# Swapping side chains in a nanobody against a DUF2605 protein

The target is a DUF2605 domain-containing protein from Cuspidothrix issatschenkoi.

Target sequence: MENSNLSNAQLLKVVLEPLLEDFQYWFDHYEQILENEKIQFMSENEQFDLMQRVKTAKNQLITAKMLFAATNEQAGIDMTTVTSWHQLVTECWSVGMRLGLSKESSSI

Starting nanobody, numbered sequentially along the chain: EVQLVESGGGLVQAGGSLRLSCAASGSLFNVLAMGWYRQAPGKQRVVVASILGLDVTLYSNSVKGRFTISRDNAKNTVYLQMNSLKPEDTAVYYCWLRQRGKPGYWGQGTQVTVSS

Here is the predicted structure of the unmutated complex.
């Protein structure tokens, strides 16, 4: 039994577009941090690896947003890719949390 | 802010089923997604499933076909039906909620143990 008053394309636009914009915000944010700050609790290799993965995700996101717009929001965004973006942003947030705790400890 | 309370974990034999619940409360503005992560001892938290809006569901490859995520739109509650459980599914399962422009929120976690 169908409960929706919206087309599949409208549902994807209402749901996916805000999420894609939020991913863009966070990946932009953490790319700047990882490029411009030395993170003391990460090795240089760990920080470089995370930065490269964020850059890759940003490029994927740009492509996905362009395709989503170009196909009237009907072209598939690969849901496996979206799942990987959730995983990556969670890793970034963990780093950000440790930066806040680390900075507070230093200020005392 | 946002509070998340998980329930439904426990001990179950391989091949069995469990249903997890997560109730969200607090300042629930601009919720983008809710879902489940899991963490085995000594391991990183990894995504299991998420739901965007009411019916757009995403699954990790390891749980596709066995787990189903759903949401009660009236109660800000998300569920994870876990069928055909394997010992590899043993972990603490964390509810999470994503709000626009904020880092995600985590629940306290609920232990799921699958015995062979």
């Amino acid at each position: 039994m169908e409960n929706s008053n919206l087309s599949n394309a409208q549902l994807l636009k209402v749901v996916l577009e805000p999420l894609l914009e939020d991913f863009q915000y966070w990946f932009d944010h953490y790319e700047q941090i990882l490029e411009n700050e030395k993170i003391q609790f990460m090795s240089e290799n760990e920080q470089f690896d995370l930065m490269q993965r964020v850059k890759t995700a940003k490029n994927q996101l740009i492509t996905a947003k362009m395709l989503f717009a170009a196909t009237n929001e009907q072209a598939g965004i690969d849901m496996t890719t979206v799942t990987s973006w959730h995983q990556l942003v969670t890793e970034c947030w963990s780093v950000g949390m440790r930066l806040g705790l680390s900075k507070e400890s230093s200020s005392i | 802010e946002v509070q998340l309370v998980e329930s439904g974990g426990g001990l179950v034999q391989a091949g069995g089923s469990l249903r997890l619940s997560c109730a969200a409360s607090g300042s629930l503005f601009n919720v983008l997604a809710m879902g489940w992560y899991r963490q085995a001892p000594g391991k990183q938290r990894v995504v299991v499933a998420s739901i965007l809006g009411l019916d757009v569901t995403l699954y990790s490859n390891s749980v596709k076909g066995r787990f189903t995520i759903s949401r009660d739109n009236a109660k800000n509650t998300v569920y994870l039906q876990m069928n055909s459980l394997k010992p590899e599914d043993t972990a603490v399962y964390y509810c999470w909620l994503r709000q626009r422009g904020k880092p995600g929120y985590w629940g306290q976690g609920t232990q799921v143990t699958v015995s062979s």

All structures and changes in binding described here are computed predictions, not measurements.

## 1. L58F and G104K

What do L58F in CDR2 and G104K in CDR3 do?

Result: Predicted affinity is much lower than for the starting design, our baseline. Binder Leu58 originally rests on target Met79 and Val82, while Gly104 grazes target Trp93. Both replacements add bulk, but the candidate has no reliable pose to show which is at fault.

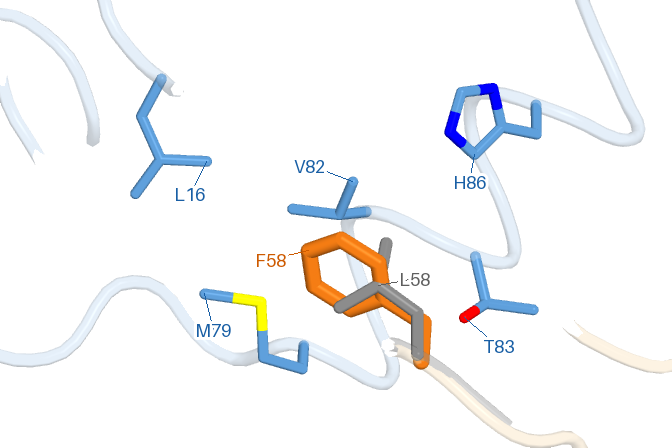
L58F laid onto the baseline pose near target Met79 and Val82, with the old side chain gray, the new one orange and target residues blue. Only one of the repeated predictions is pictured each time, with dashes for its possible hydrogen bonds; the text follows the consensus of the predictions, so the two can differ.

## 2. L32M and L52I

How does L32M in CDR1 fare with L52I in CDR2?

Result: The candidate ranks far lower, with no dependable pose. In the baseline, binder Leu32 meets target Pro18, Leu19 and Asp22, and Leu52 meets target Val15 and Leu19. Both swaps stay hydrophobic, so shape may matter.

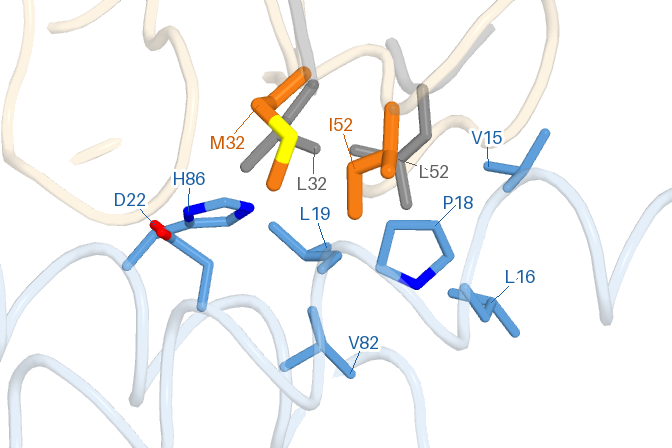
L32M and L52I laid onto the baseline pose near target Val15, Pro18 and Leu19.

## 3. G101R

What does G101R do in CDR3?

Result: Predicted affinity is higher. Binder Arg101 keeps glycine's backbone hydrogen bond to target Asp22, adds a salt bridge to it and leans on target Tyr25. A long, positive side chain plausibly suits this acidic and aromatic pair. G101R joins the baseline.

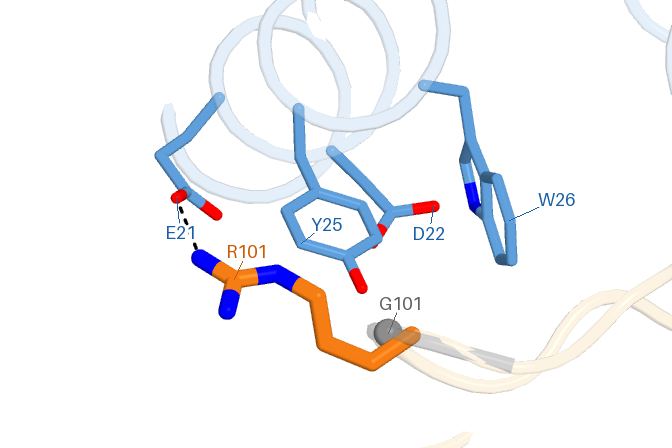
G101R with target Asp22 and Tyr25.

## 4. L32N and R101L

What happens with L32N and R101L?

Result: The predicted effect is strongly negative, and the pose is uncertain. Asparagine puts a polar group where binder Leu32 met a largely hydrophobic patch, and leucine cannot form Arg101's salt bridge to target Asp22. Either could hurt.

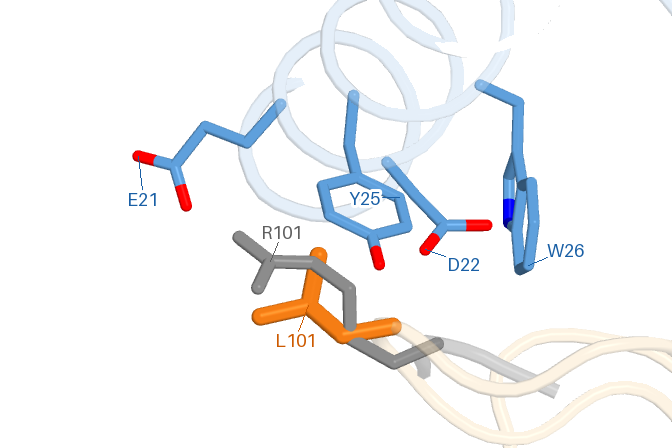
R101L with target Asp22 and Tyr25.

## 5. L52G and L58F

How does CDR2 take L52G with L58F?

Result: This candidate ranks lower. Binder Phe58 reaches beyond target Met79 to Leu12 and Leu16, but Gly52 gives up leucine's hold on target Val15, Leu16 and Leu19. The ring's extra reach probably cannot repay that loss.

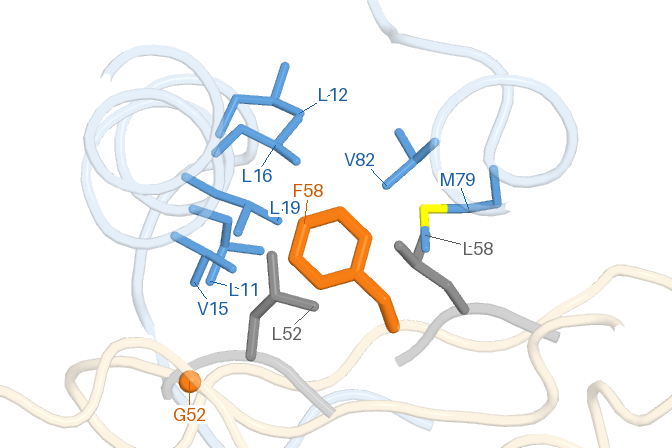
L52G and L58F with target Leu12, Val15, Leu16, Leu19 and Met79.

## 6. G104N

What does G104N do alone?

Result: Predicted affinity is lower. Binder Asn104 sits against target Trp93, which glycine only brushed, while binder Trp96 loses contact with that ring. The framework gains contacts too, so the drop has no clear explanation.

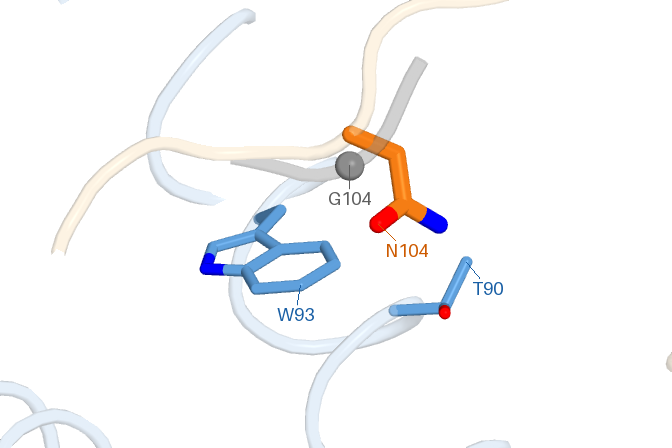
G104N with target Thr90 and Trp93.

## 7. R98Y and R101H

What comes of R98Y and R101H in CDR3?

Result: The predicted effect is positive, although both salt bridges to target Asp22 disappear. Binder Tyr98 keeps arginine's contacts with target Leu19, Phe23 and Trp93, adds His86 and hydrogen-bonds to Asp22. Binder His101 retains the backbone bond and the contact with target Tyr25. Tyrosine's ring and hydroxyl seem suited to this mixed pocket, though neither swap is tested alone. Both enter the baseline.

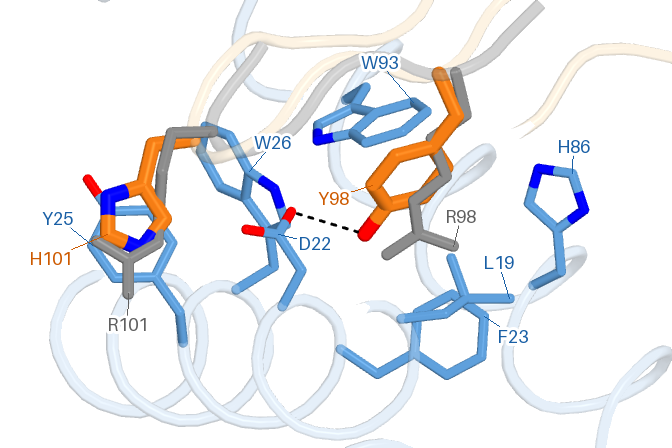
R98Y and R101H with target Leu19, Asp22, Phe23, Tyr25, His86 and Trp93.

## 8. Y98K and Q99G

How do Y98K and Q99G compare with this baseline?

Result: They rank far lower. Binder Lys98 forms a salt bridge with target Asp22 but loses target Phe23 and His86. Binder position 99 only skims Asp22 before and after. Charge pairing appears a poor substitute for filling the pocket, though glycine may also loosen the loop.

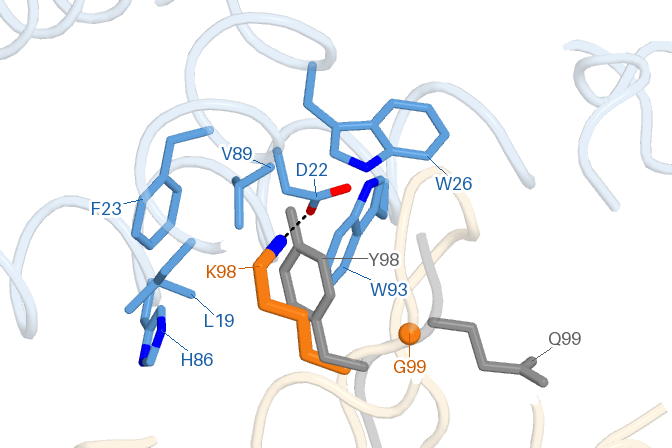
Y98K and Q99G with target Asp22, Phe23 and His86.

## 9. K102H and P103I

What do K102H and P103I do in CDR3?

Result: Predicted affinity is lower, and the pose moves. Binder Pro103 lay against target Trp26 and Trp93, whereas Ile103 trades Trp26 for target Ser102. Binder position 102 remains peripheral. Proline's compact ring may fit the two tryptophans better.

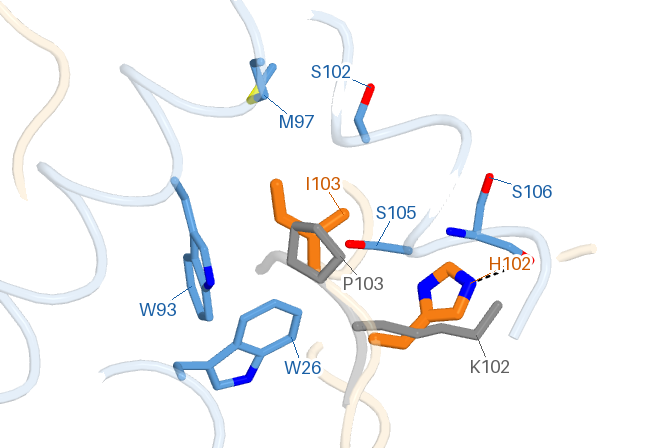
K102H and P103I with target Trp26, Trp93 and Ser102.

## 10. L52W and Y98V

What is the effect of L52W with Y98V?

Result: The candidate ranks much lower and lacks a trustworthy pose. Tryptophan might crowd binder Leu52's site beside target Val15 and Leu16. Valine lacks both Tyr98's reach and its hydroxyl for target Asp22.

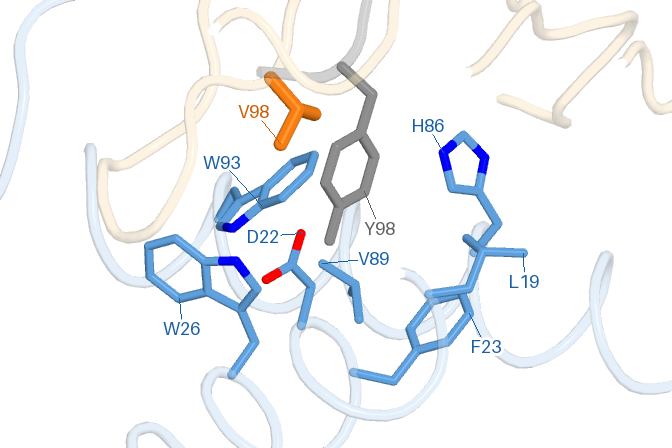
Y98V with target Leu19, Asp22, Phe23 and Trp93.

## 11. G53P and G104N

How does G53P in CDR2 fare with G104N?

Result: Predicted affinity is higher. Binder Pro53 settles against target Val15, which glycine hardly reached, and may stiffen the loop. Binder Asn104 meets target Trp93 and now hydrogen-bonds to target His86, while framework Tyr37 and Arg45 gain hydrogen bonds to target Thr90 and Ser94. G104N alone ranked lower on an earlier baseline, so context may matter. Both swaps are carried forward.

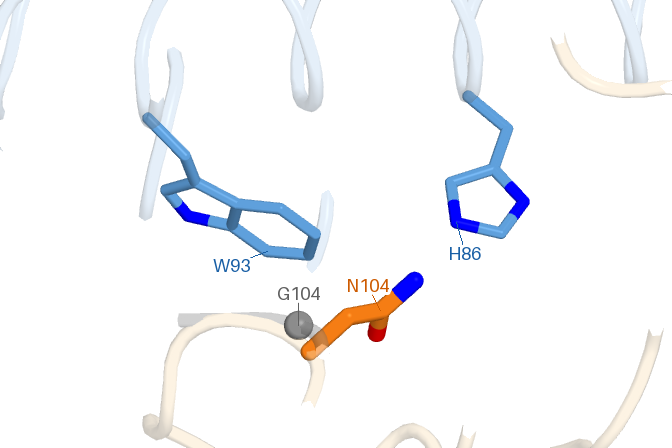
G104N with target His86 and Trp93.

## 12. L32I and Y98F

What follows from L32I and Y98F?

Result: The predicted effect is strongly negative, with no convincing pose. Binder position 32 changes its branching beside target Pro18 and Leu19, and position 98 loses the hydroxyl that bonds to target Asp22. Their separate costs are unknown.

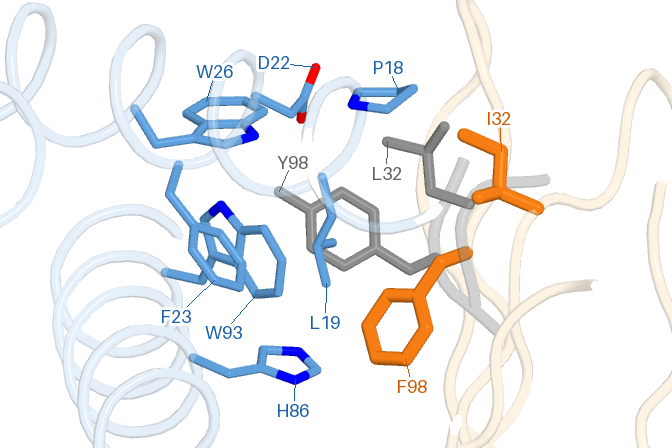
L32I and Y98F laid onto the baseline pose near target Pro18, Leu19 and Asp22.

## 13. Y59Q and Y98E

How does Y59Q in CDR2 fare with Y98E?

Result: Predicted affinity is far lower, and the binder shifts. Its Glu98 places a negative charge near target Asp22 and keeps only Trp93 of tyrosine's packing partners. Binder Gln59 loses faint contact with target Thr80 and Thr83. Repulsion and lost packing at 98 are the likelier causes.

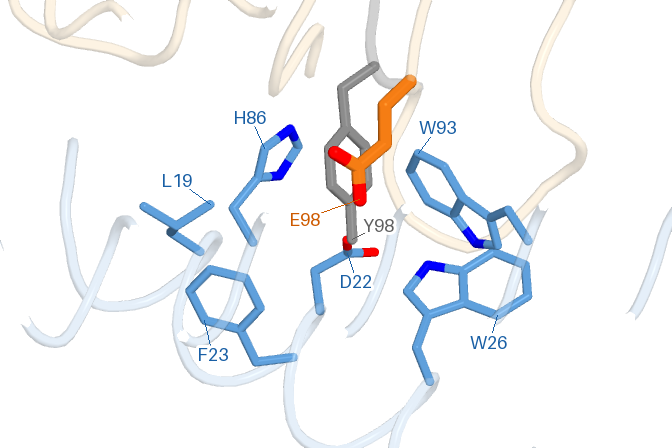
Y98E with target Asp22 and Trp93.

## 14. L32V

What does L32V do alone?

Result: It ranks far lower. Binder Val32 loses target Pro18 and Leu19 and only grazes Asp22. The pose slides, and framework Val47 leaves target Thr83 and Gln87. This single swap suggests that leucine's reach helps seat the whole binder.

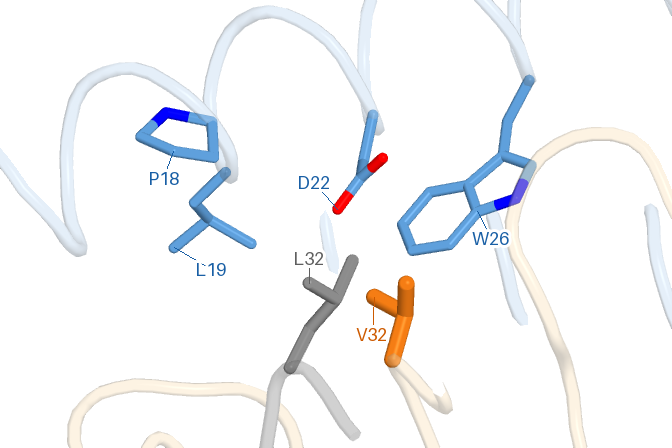
L32V with target Pro18, Leu19 and Asp22.

## 15. L32F and L52V

What about L32F with L52V?

Result: Predicted affinity is lower, in a different pose. Binder Phe32 leaves target Pro18 and reaches Phe23, Trp26 and Trp93. Binder Val52 abandons target Val15, Leu16 and Leu19 for His86. The new aromatic contacts apparently do not offset the rearrangement.

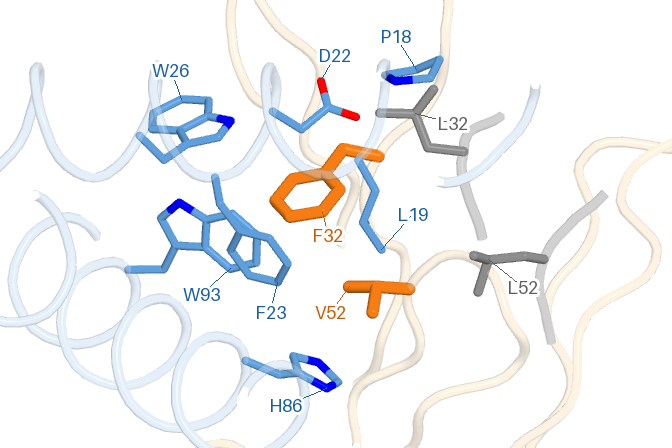
L32F and L52V with target Phe23, Trp26, His86 and Trp93.

## 16. P53V

How does CDR2 respond to P53V?

Result: The predicted effect is strongly negative. Binder Val53 still meets target Val15, but binder Leu52 loses target Leu16, and framework contacts with target Thr80 and Ser94 vanish. Proline's value may therefore lie in shaping the backbone.

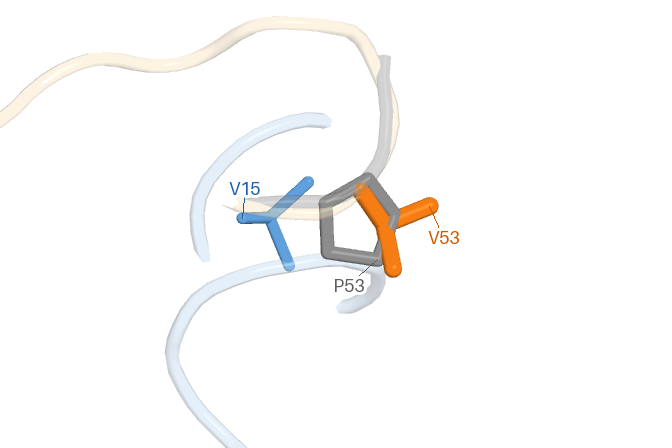
P53V with target Val15.

## 17. W96Y and N104S

What do W96Y and N104S do in CDR3?

Result: Predicted affinity is about the same, so the baseline stays. Binder Tyr96 lies against target His86 as tryptophan did. Binder Ser104 keeps target Trp93 but drops the hydrogen bond to His86, suggesting that bond is dispensable in this pairing.

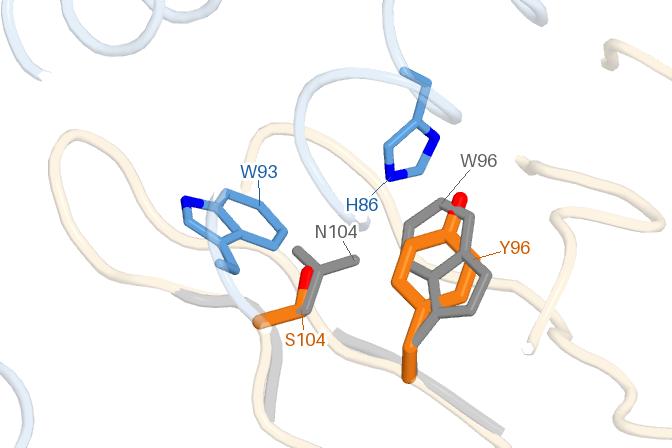
W96Y and N104S with target His86 and Trp93.

## 18. L52Y and P53R

What happens with L52Y and P53R?

Result: The candidate ranks much lower. Binder Tyr52 keeps target Val15 and Leu19 but loses Leu16, and Arg53 moves from target Val15 to Val14. The framework contacts lost with P53V disappear again, consistent with a structural role for proline.

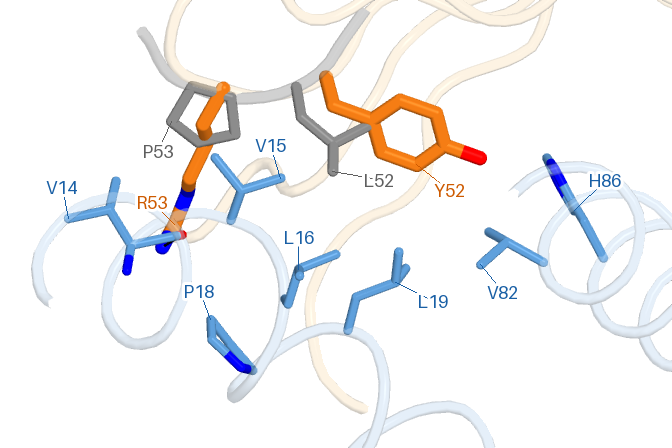
L52Y and P53R with target Val14, Val15, Leu16 and Leu19.

## What this target wants

The best design is candidate 11, which differs from the start by G53P, R98Y, G101H and G104N. Its predicted affinity is far higher, and its interface is modelled with confidence.

Final sequence: EVQLVESGGGLVQAGGSLRLSCAASGSLFNVLAMGWYRQAPGKQRVVVASILPLDVTLYSNSVKGRFTISRDNAKNTVYLQMNSLKPEDTAVYYCWLYQRHKPNYWGQGTQVTVSS

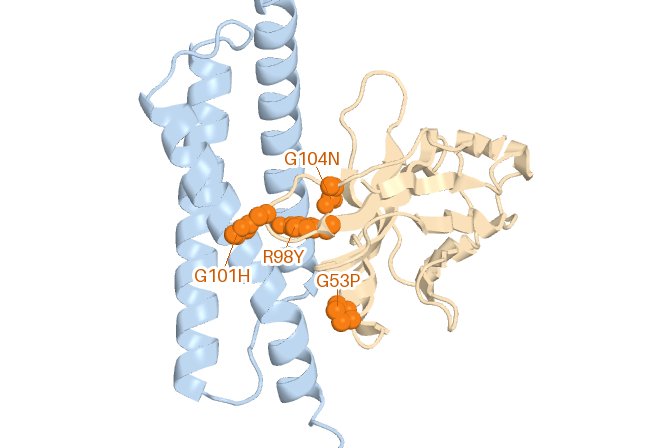
The final complex, with the target pale blue, the binder pale orange and side chains that differ from the start as orange spheres.

The predictions favor a closely fitted hydrophobic surface against the target's helices. Binder Leu32 covers target Pro18 and Leu19, while Leu52 and Pro53 cover the patch around target Val15. Binder Leu58 rests on target Met79 and Val82, and the framework supports the pose along target Thr83, Gln87 and Thr90.

In CDR3, they favor tyrosine at 98, with its ring among target Leu19, Phe23, His86 and Trp93 and a hydrogen bond to Asp22. Histidine or arginine at binder position 101 reaches target Tyr25 while the backbone bonds to Asp22, and binder Pro103 fits against target Trp26 and Trp93. Binder positions 96 and 104 look more tolerant, although the value of Asn104 appears to depend on context.

The predictions argue most directly against shortening binder Leu32 or replacing Pro53. On evidence from paired swaps, they also disfavor replacing Leu52 or Pro103, or exchanging Tyr98 for a small, charged or hydroxyl-free side chain.